# Tuning an antibody against a DUF503 protein

The surface this antibody covers joins one face of a helix, neighboring strands and two loops, mixing acidic side chains with nonpolar patches. It belongs to a DUF503 domain-containing protein from Bacillota.

Target: MKHRLGLLSLELHFPLAHSLKDKRAIVKSLIAKIRGRFNVSVAEVGHQEVWQRARIVIAVVSGNALEVEKTFAAITNFVESALAEGTILDATEELF

Starting antibody Fv: VH: EVQLVESGGGLIQPGGSLRLSCAASGFSFNRAYMSWVRQAPGKGLEWVSVIFLGGRTDYADSVKGRFTISRDNSKNTLYLQMSSLRAEDTAVYYCARIYDRALAYWGQGTMVTVSS VL: DIQMTQSPFTLSASVGDRVTITCRASQSISNRLNWYQQKPGKAPKLLIYAASELQSGVPSRFSGSESGTDFTLTISSLQPEDFATYYCQQSLKYPFTFGQGTKVEIK

The two are predicted to dock like this:
């Protein structure tokens, strides 16, 4: 196997978001920071109309599974440090 | 059924080292924030440490540099490596699962006594 | 660090009484406050999270409320099994910090 595709799904909670505008600004900023720091594709895929929730999915391709896992650990750590008063409720990884 | 079972407590002299273990079952351990909380005899609760989903860790100032939290997802086990132990570290140590920043599930605790 | 000041330290009440325990945060913590119950010789048990949300399996006589940095745990009608020590805990920032505890004694 010469390549692996990985998907990381993060379920996010922002209890201090007081509007969809607030939540969307937080998510947009987070996505931009992930793209700026990591060579990945990332999109918001769930809870678009919920003030305090978002689901984002991150995709990475690499030559081996260990590099995918290291990248997802690094992204998860980054997201946890970048969320001021938010939190990750659930994180799932799929490898293809 | 979520279960957390701590072990490894005991009597140790000041300056010594001890490793606590917490065996977890009944939930997806690799997708959980895990924490240690302690309680000195007759006293209140003190948060000790957390391990995040990506492996990042954080500690109370009172233990920073002396304690190390770690996990082995293949064994569903959380660890607390304690070194340079002091009398004030004497406590029951609880393993806990954090969900949405609440300590939602707790083990029974294991007693650590640091005494000359 | 965010300090949590809990009162009273000890409370004596009769079965059926309405019991109120208060907790004050040293700064704004939004609704990031949890309440725990601990019986002698046992681990703490989560009662309330996010200031007012009742944990699954907790009797409805327990409730939580907030006003600014003041948080209140109320037991609407005290039962014999509610003899315990109660702790508040802020979860806005690490380190998580707890109140000193309130021991509820039933008479």
């Amino acid at each position: 196997m010469k390549h692996r595709l990985g998907l990381l799904s993060l379920e996010l909670h922002f209890p201090l978001a007081h509007s969809l505008k607030d939540k969307r600004a937080i998510v947009k900023s987070l996505i931009a920071k992930i793209r700026g720091r990591f060579n990945v594709s990332v999109a918001e895929v769930g809870h678009q109309e919920v003030w305090q929730r978002a689901r984002i999915v991150i995709a990475v391709v690499s030559g081996n599974a260990l590099e995918v896992e290291k990248t997802f650990a690094a992204i998860t750590n980054f997201v946890e440090s970048a969320l001021a008063e938010g939190t990750i409720l659930d994180a799932t990884e799929e490898l293809f | 059924e979520v279960q957390l079972v701590e072990s490894g407590g005991g009597l140790i002299q000041p300056g010594g080292s001890l490793r606590l273990s917490c065996a977890a079952s009944g939930f997806s351990f690799n997708r959980a924030y895990m924490s240690w909380v302690r309680q000195a005899p007759g006293k209140g609760l003190e948060w000790v440490s957390v391990i995040f989903l990506g492996g990042r860790t954080d500690y109370a100032d009172s233990v920073k540099g002396r304690f190390t939290i770690s996990r082995d997802n293949s064994k569903n086990t959380l660890y607390l490596q304690m070194s340079s132990l002091r009398a004030e570290d004497t406590a029951v140590y609880y393993c806990a699962r954090i969900y949405d920043r609440a300590l939602a599930y707790w083990g029974q605790g294991t007693m650590v006594t640091v005494s000359s | 660090d965010i300090q949590m000041t809990q009162s009273p330290f000890t409370l004596s009440a009769s079965v059926g009484d309405r019991v109120t325990i208060t907790c004050r945060a040293s700064q704004s913590i939004s609704n990031r406050l949890n309440w725990y119950q601990q019986k002698p010789g046992k681990a703490p048990k989560l009662l309330i999270y996010a200031a007012s949300e009742l944990q699954s399996g907790v009797p409805s006589r327990f409730s939580g409320s907030e006003s600014g940095t003041d948080f209140t745990l109320t037991i609407s009608s005290l039962q014999p099994e509610d003899f315990a020590t109660y702790y508040c805990q802020q979860s806005l920032k690490y380190p998580f910090t707890f109140g000193q505890g309130t021991k509820v004694e039933i008479k």

Effects on binding are inferred from computed structures of the complex and their calculated ratings, not from measurements. HC and LC mark the antibody's heavy and light chains, each numbered sequentially; residues without a chain label belong to the target.

## 1. HC positions 52 and 99

What happens when HC F52Y adds a hydroxyl and HC Y99R adds a charge? The variant ranks far below the starting design, which stays the working design. HC Phe52 lies against helical Glu80 and HC Tyr99 against strand residue Leu89, but the variant has no reliable pose. Arginine may suit a leucine neighbor poorly, though either change could be responsible.

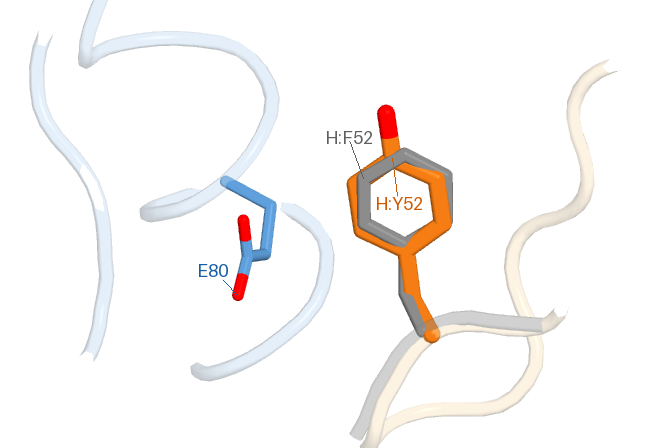
HC F52Y near Glu80, with the old side chain gray, the new one orange and the target blue. In every panel, a dashed line is a polar contact in that particular model; the text goes by what most predictions agree on, which may be fewer bonds.

## 2. HC 56 and LC 30

Can HC R56K and LC S30G be accommodated? The calculation strongly disfavors them. HC Arg56 originally rests on Asn77 and LC Ser30 on Leu16. Lysine keeps the charge but lacks arginine's flat tip, and glycine loosens a loop; with no dependable pose, neither explanation can be checked.

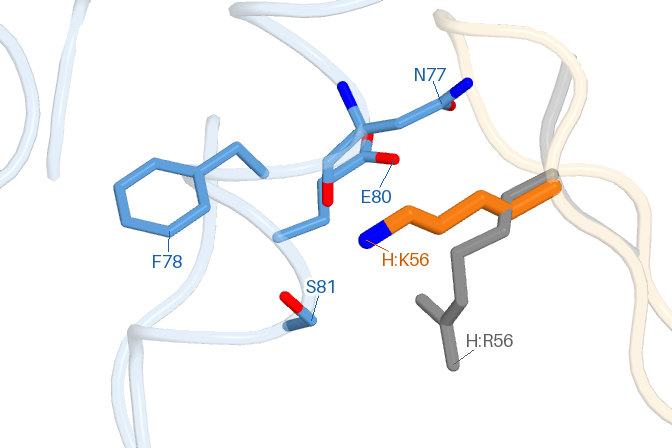
HC R56K, overlaid on the earlier pose, with Asn77 and Glu80.

## 3. LC 32

How does an aromatic ring fare in CDR-L1, through LC R32F? It ranks higher and joins the working design. Arginine touched only Pro15, whereas phenylalanine also covers Leu16 and Glu85, probably a better match for this partly nonpolar loop surface. HC Arg101 also gains contact with Glu85 and a hydrogen bond to the Ala84 backbone.

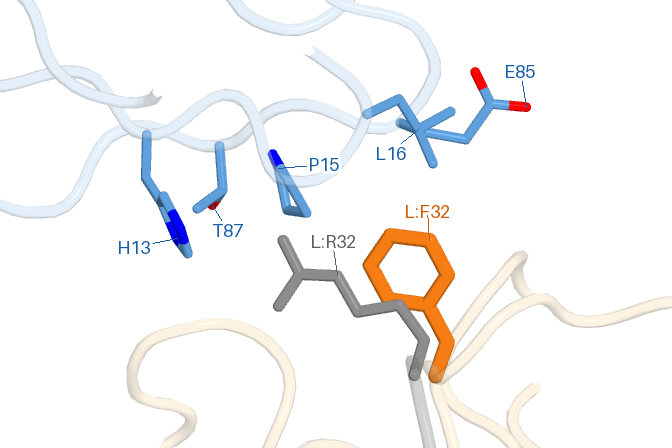
LC R32F beside Pro15, Leu16 and Glu85.

## 4. HC 31 and LC 32

What about HC R31T with LC F32Y? By the model, this pair is much less likely to bind. Threonine cannot form HC Arg31's salt bridge to Asp90, and tyrosine adds a hydroxyl to the ring lying on Pro15 and Leu16. No convincing complex emerges to separate these effects.

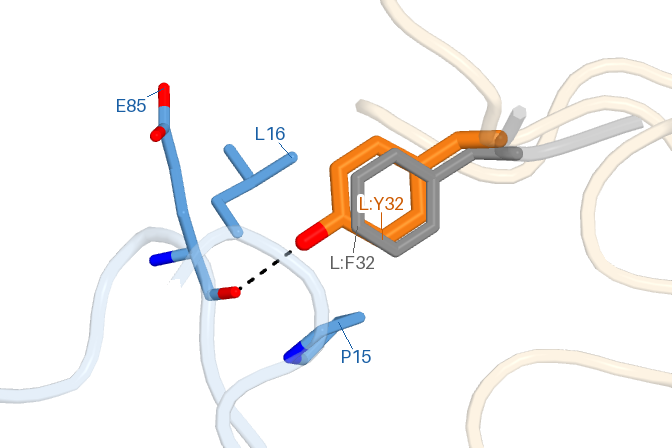
LC F32Y with Pro15, Leu16 and Glu85.

## 5. HC 30, LC 30 and LC 31

Where do HC N30S, LC S30R and LC N31I lead? The calculation favors them, and all are kept. LC Arg30 retains serine's contact with Leu16 and adds a salt bridge to Glu85. LC Ile31 lies against Pro15 and Leu16, where asparagine had no lasting contact. HC position 30 stays uninvolved. Both LC changes make chemical sense, but their shares of the gain are unknown.

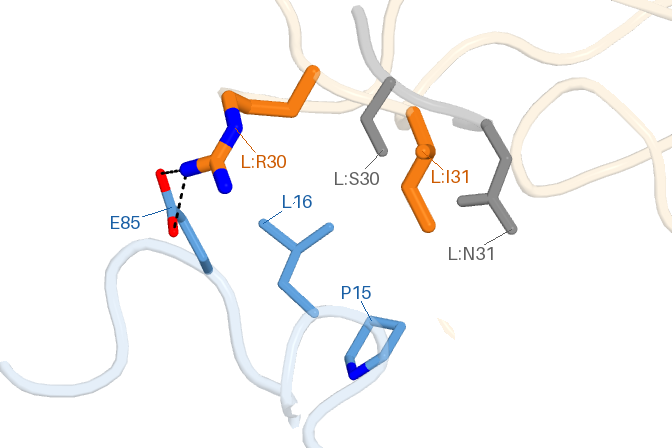
LC S30R and N31I beside Pro15, Leu16 and Glu85.

## 6. HC 53, HC 101 and LC 30

What follows from HC L53F, HC R101G and LC R30N? The ranking drops sharply, and no trustworthy pose remains. Glycine removes HC Arg101's side chain, which had engaged the loop from Ala84 to Gly86, while asparagine gives up the Glu85 salt bridge. Phenylalanine may also crowd the place where HC Leu53 meets Ile88.

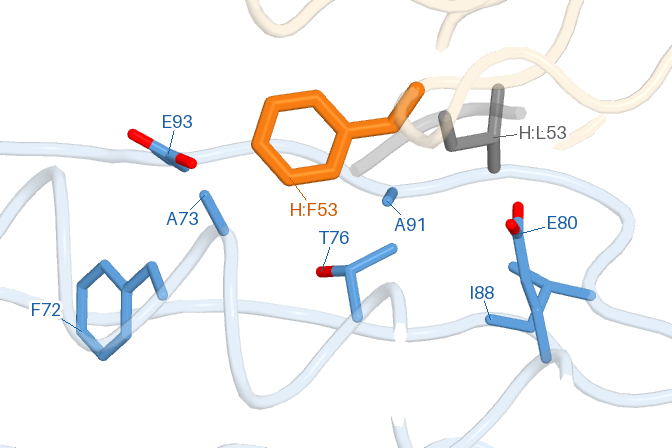
HC L53F near Thr76, Glu80 and Ile88.

## 7. HC 99 and LC 32

Is there a place for HC Y99W and LC F32N? They are predicted to destabilize the complex greatly, leaving its arrangement uncertain. Tryptophan may be too bulky where tyrosine meets Leu89, and small, polar asparagine seems a poor substitute for the ring covering Pro15 and Leu16.

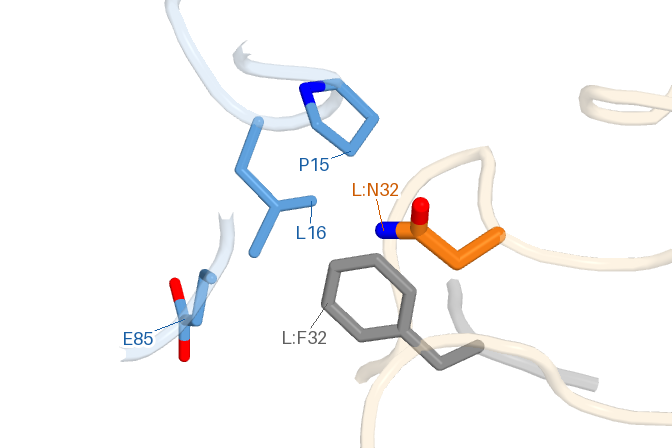
LC F32N with Pro15, Leu16 and Glu85.

## 8. HC 31 and LC 32

How does the model treat HC R31P with LC F32W? It ranks them far lower and finds no reliable placement. Proline removes the Asp90 salt bridge and constrains CDR-H1, while tryptophan might overfill phenylalanine's space beside Pro15.

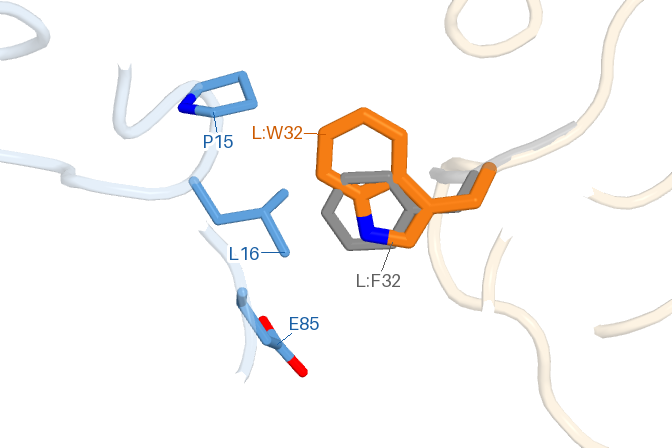
LC F32W with Pro15, Leu16 and Glu85.

## 9. HC 31 and LC 32

And HC R31H with LC F32V? This variant is heavily disfavored by the calculation, with no settled pose. Mostly neutral histidine is a weak stand-in for arginine at Asp90, and valine offers Pro15 and Leu16 less surface than phenylalanine. Either could matter.

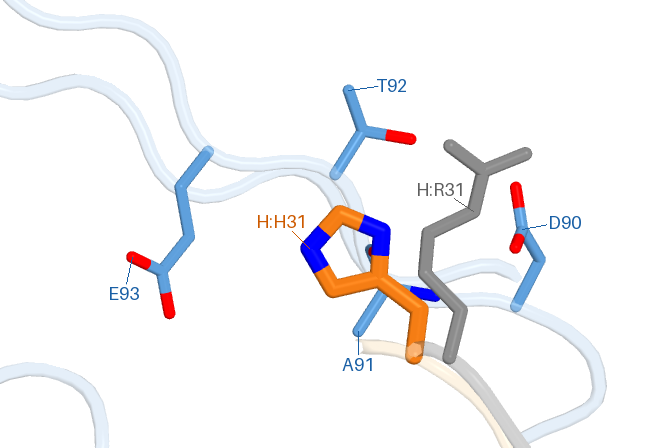
HC R31H near Asp90, Ala91 and Thr92.

## 10. HC 52 and LC 91

What do HC F52L and LC S91G do? They make binding much less likely, by the model. Leucine only grazes Glu80, on which the phenylalanine ring rested. LC position 91 has no persistent target contact either way, so any effect there is probably indirect.

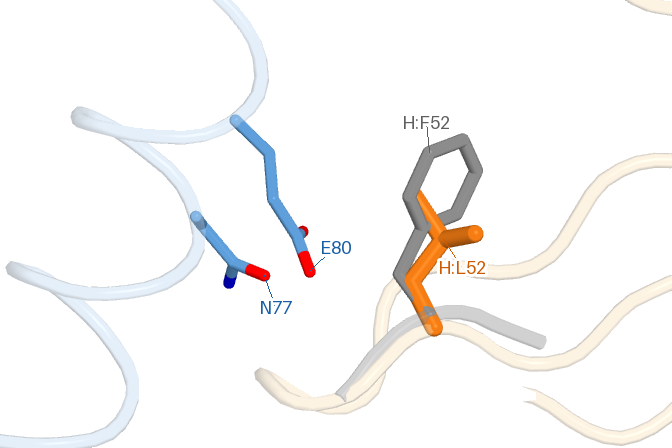
HC F52L near Asn77 and Glu80.

## 11. HC 31 and 103

How do HC R31A and HC L103F compare with the working design? They rank higher and are carried forward. Alanine gives up the Asp90 salt bridge and merely brushes Leu89, Asp90 and Ala91. HC position 103 makes no steady contact before or after, and LC Arg30 loses its packing against Glu85. The contacts do not explain the gain, but the Asp90 bridge is evidently dispensable here.

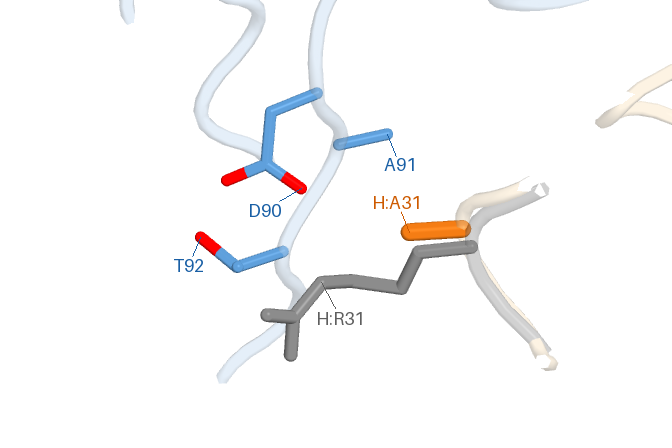
HC R31A near Asp90, Ala91 and Thr92.

## 12. HC 52 and 104

What comes of pairing HC F52L with HC A104D? A large destabilization is predicted, with no credible pose. The ring on Glu80 is gone, and although HC Ala104 had no stable target contact, a charge there might disturb CDR-H3.

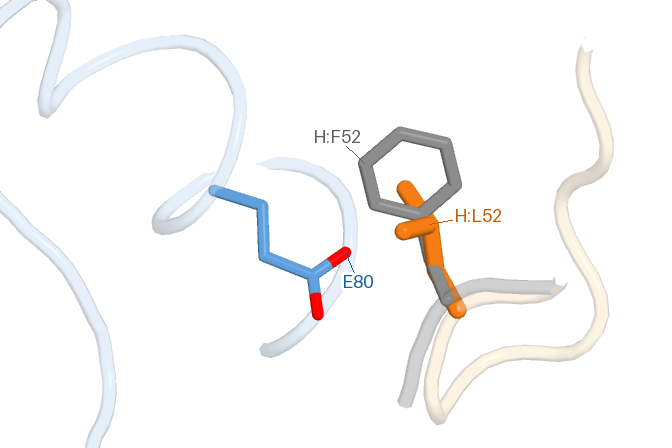
HC F52L, overlaid on the earlier pose, with Glu80.

## 13. HC 56

What does HC R56A do alone? It ranks far lower, and the model cannot place the antibody with confidence. Alanine cannot reproduce arginine's packing on Asn77. Since the lysine variant also ranked poorly, arginine's shape may matter beyond its charge.

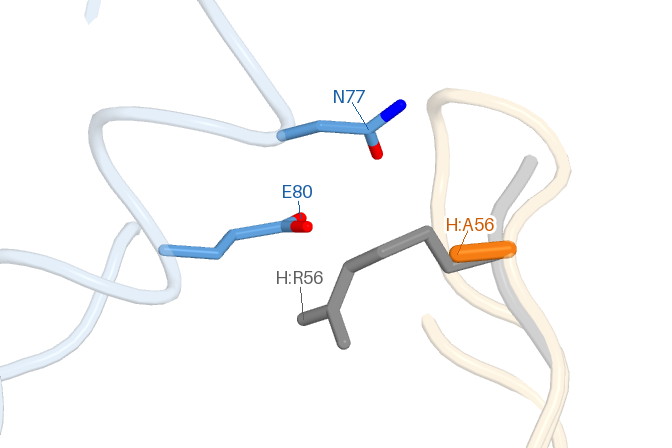
HC R56A, overlaid on the earlier pose, with Asn77 and Glu80.

## 14. HC 52

And HC F52L by itself? The calculation disfavors it strongly. Phenylalanine lay on Glu80, while leucine keeps no consistent target contact. In this background, the flat ring seems to help seat CDR-H2 on the helix.

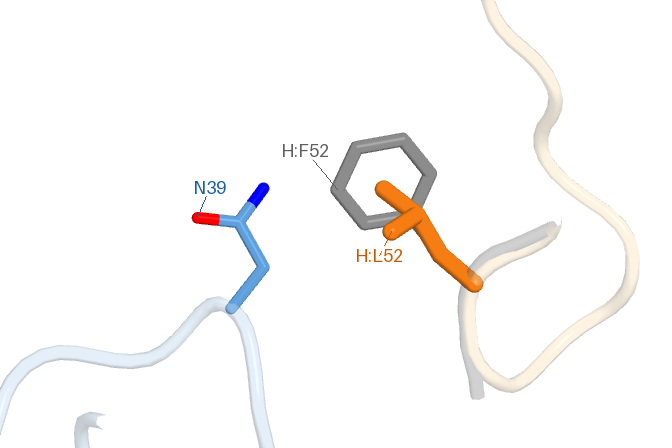
HC F52L near Asn39, with the earlier antibody overlaid on the new pose.

## 15. HC 31 and 102

What results from HC A31R with HC A102R? The pair is predicted to stabilize the complex and enters the working design. HC Arg31 replaces alanine's glancing contacts with the Asp90 salt bridge and packing on Thr92. HC Asp100 gains Thr87, while LC Ile31 loses Pro15. HC position 102 still has no steady contact, although added positive charge may suit this acidic surface. Neither change can take sole credit.

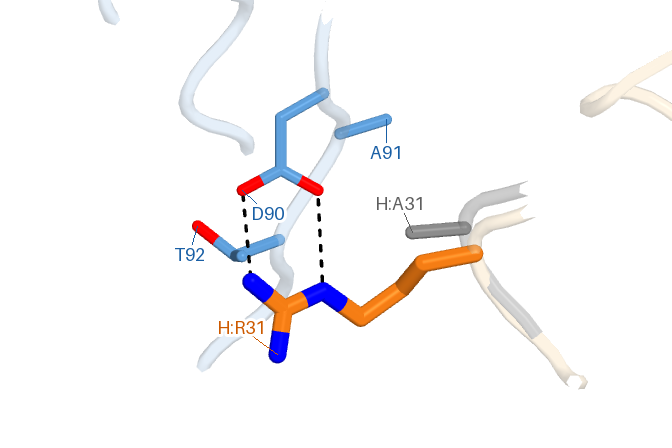
HC A31R near Asp90, Ala91 and Thr92.

## 16. HC 52 and 58

How does HC F52L fare alongside HC D58H? The ranking is essentially level, so the working design stands. Leucine now rests on Glu80 as phenylalanine did, and HC position 58 stays out of steady contact. HC Tyr33 and HC Arg56 gain hydrogen bonds to the Ile88 and Asn77 backbones, while HC Leu53 loses its bond to Glu80 and HC Arg101 its packing on Glu85. Leucine's cost apparently depends on its surroundings.

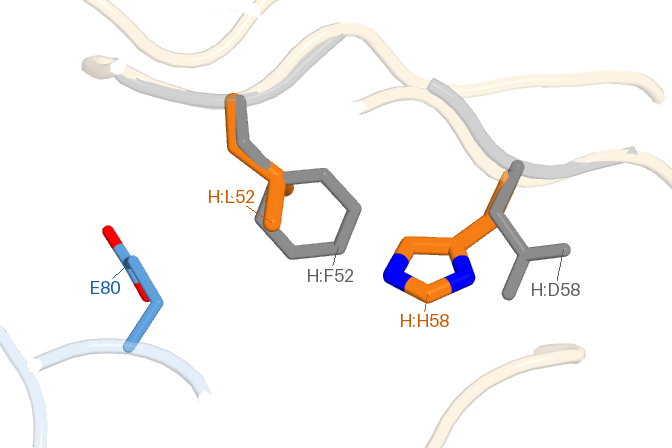
HC F52L and D58H, with Glu80.

## What this target wants

The best design comes from step 15 and ranks far above the start, with a confidently predicted interface. It carries HC N30S, A102R and L103F, and LC S30R, N31I and R32F.

Final antibody: VH: EVQLVESGGGLIQPGGSLRLSCAASGFSFSRAYMSWVRQAPGKGLEWVSVIFLGGRTDYADSVKGRFTISRDNSKNTLYLQMSSLRAEDTAVYYCARIYDRRFAYWGQGTMVTVSS VL: DIQMTQSPFTLSASVGDRVTITCRASQSIRIFLNWYQQKPGKAPKLLIYAASELQSGVPSRFSGSESGTDFTLTISSLQPEDFATYYCQQSLKYPFTFGQGTKVEIK

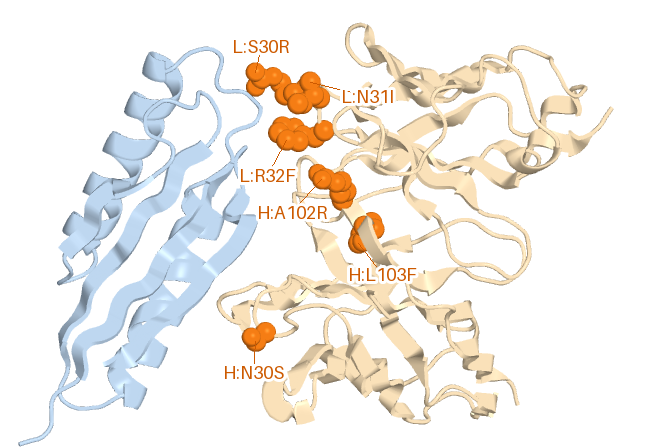
The whole final complex, with the target pale blue, the antibody pale orange and side chains that differ from the start as orange spheres.

At the loops, the predictions favor nonpolar cover for Pro15 and Leu16, above all from LC Phe32, with LC Ile31 alongside. Around Glu85 they favor arginines: LC Arg30 for the salt bridge and HC Arg101 for the neighboring backbone.

On the helix, the favored design surrounds Glu80 with HC Tyr33's hydrogen bond, HC Phe52's ring and HC Leu53's backbone. Along the strands, HC Tyr99 covers Leu89 and HC Asp100 hydrogen-bonds to His13. HC Arg31 pairs with Asp90, though alanine can be tolerated there.

The calculations argue against trimming HC Arg56, even though it lacks a steady contact in the final model, and usually against leucine at HC 52. Replacing LC Phe32 or HC Tyr99 also looks risky, but those replacements always came with other changes.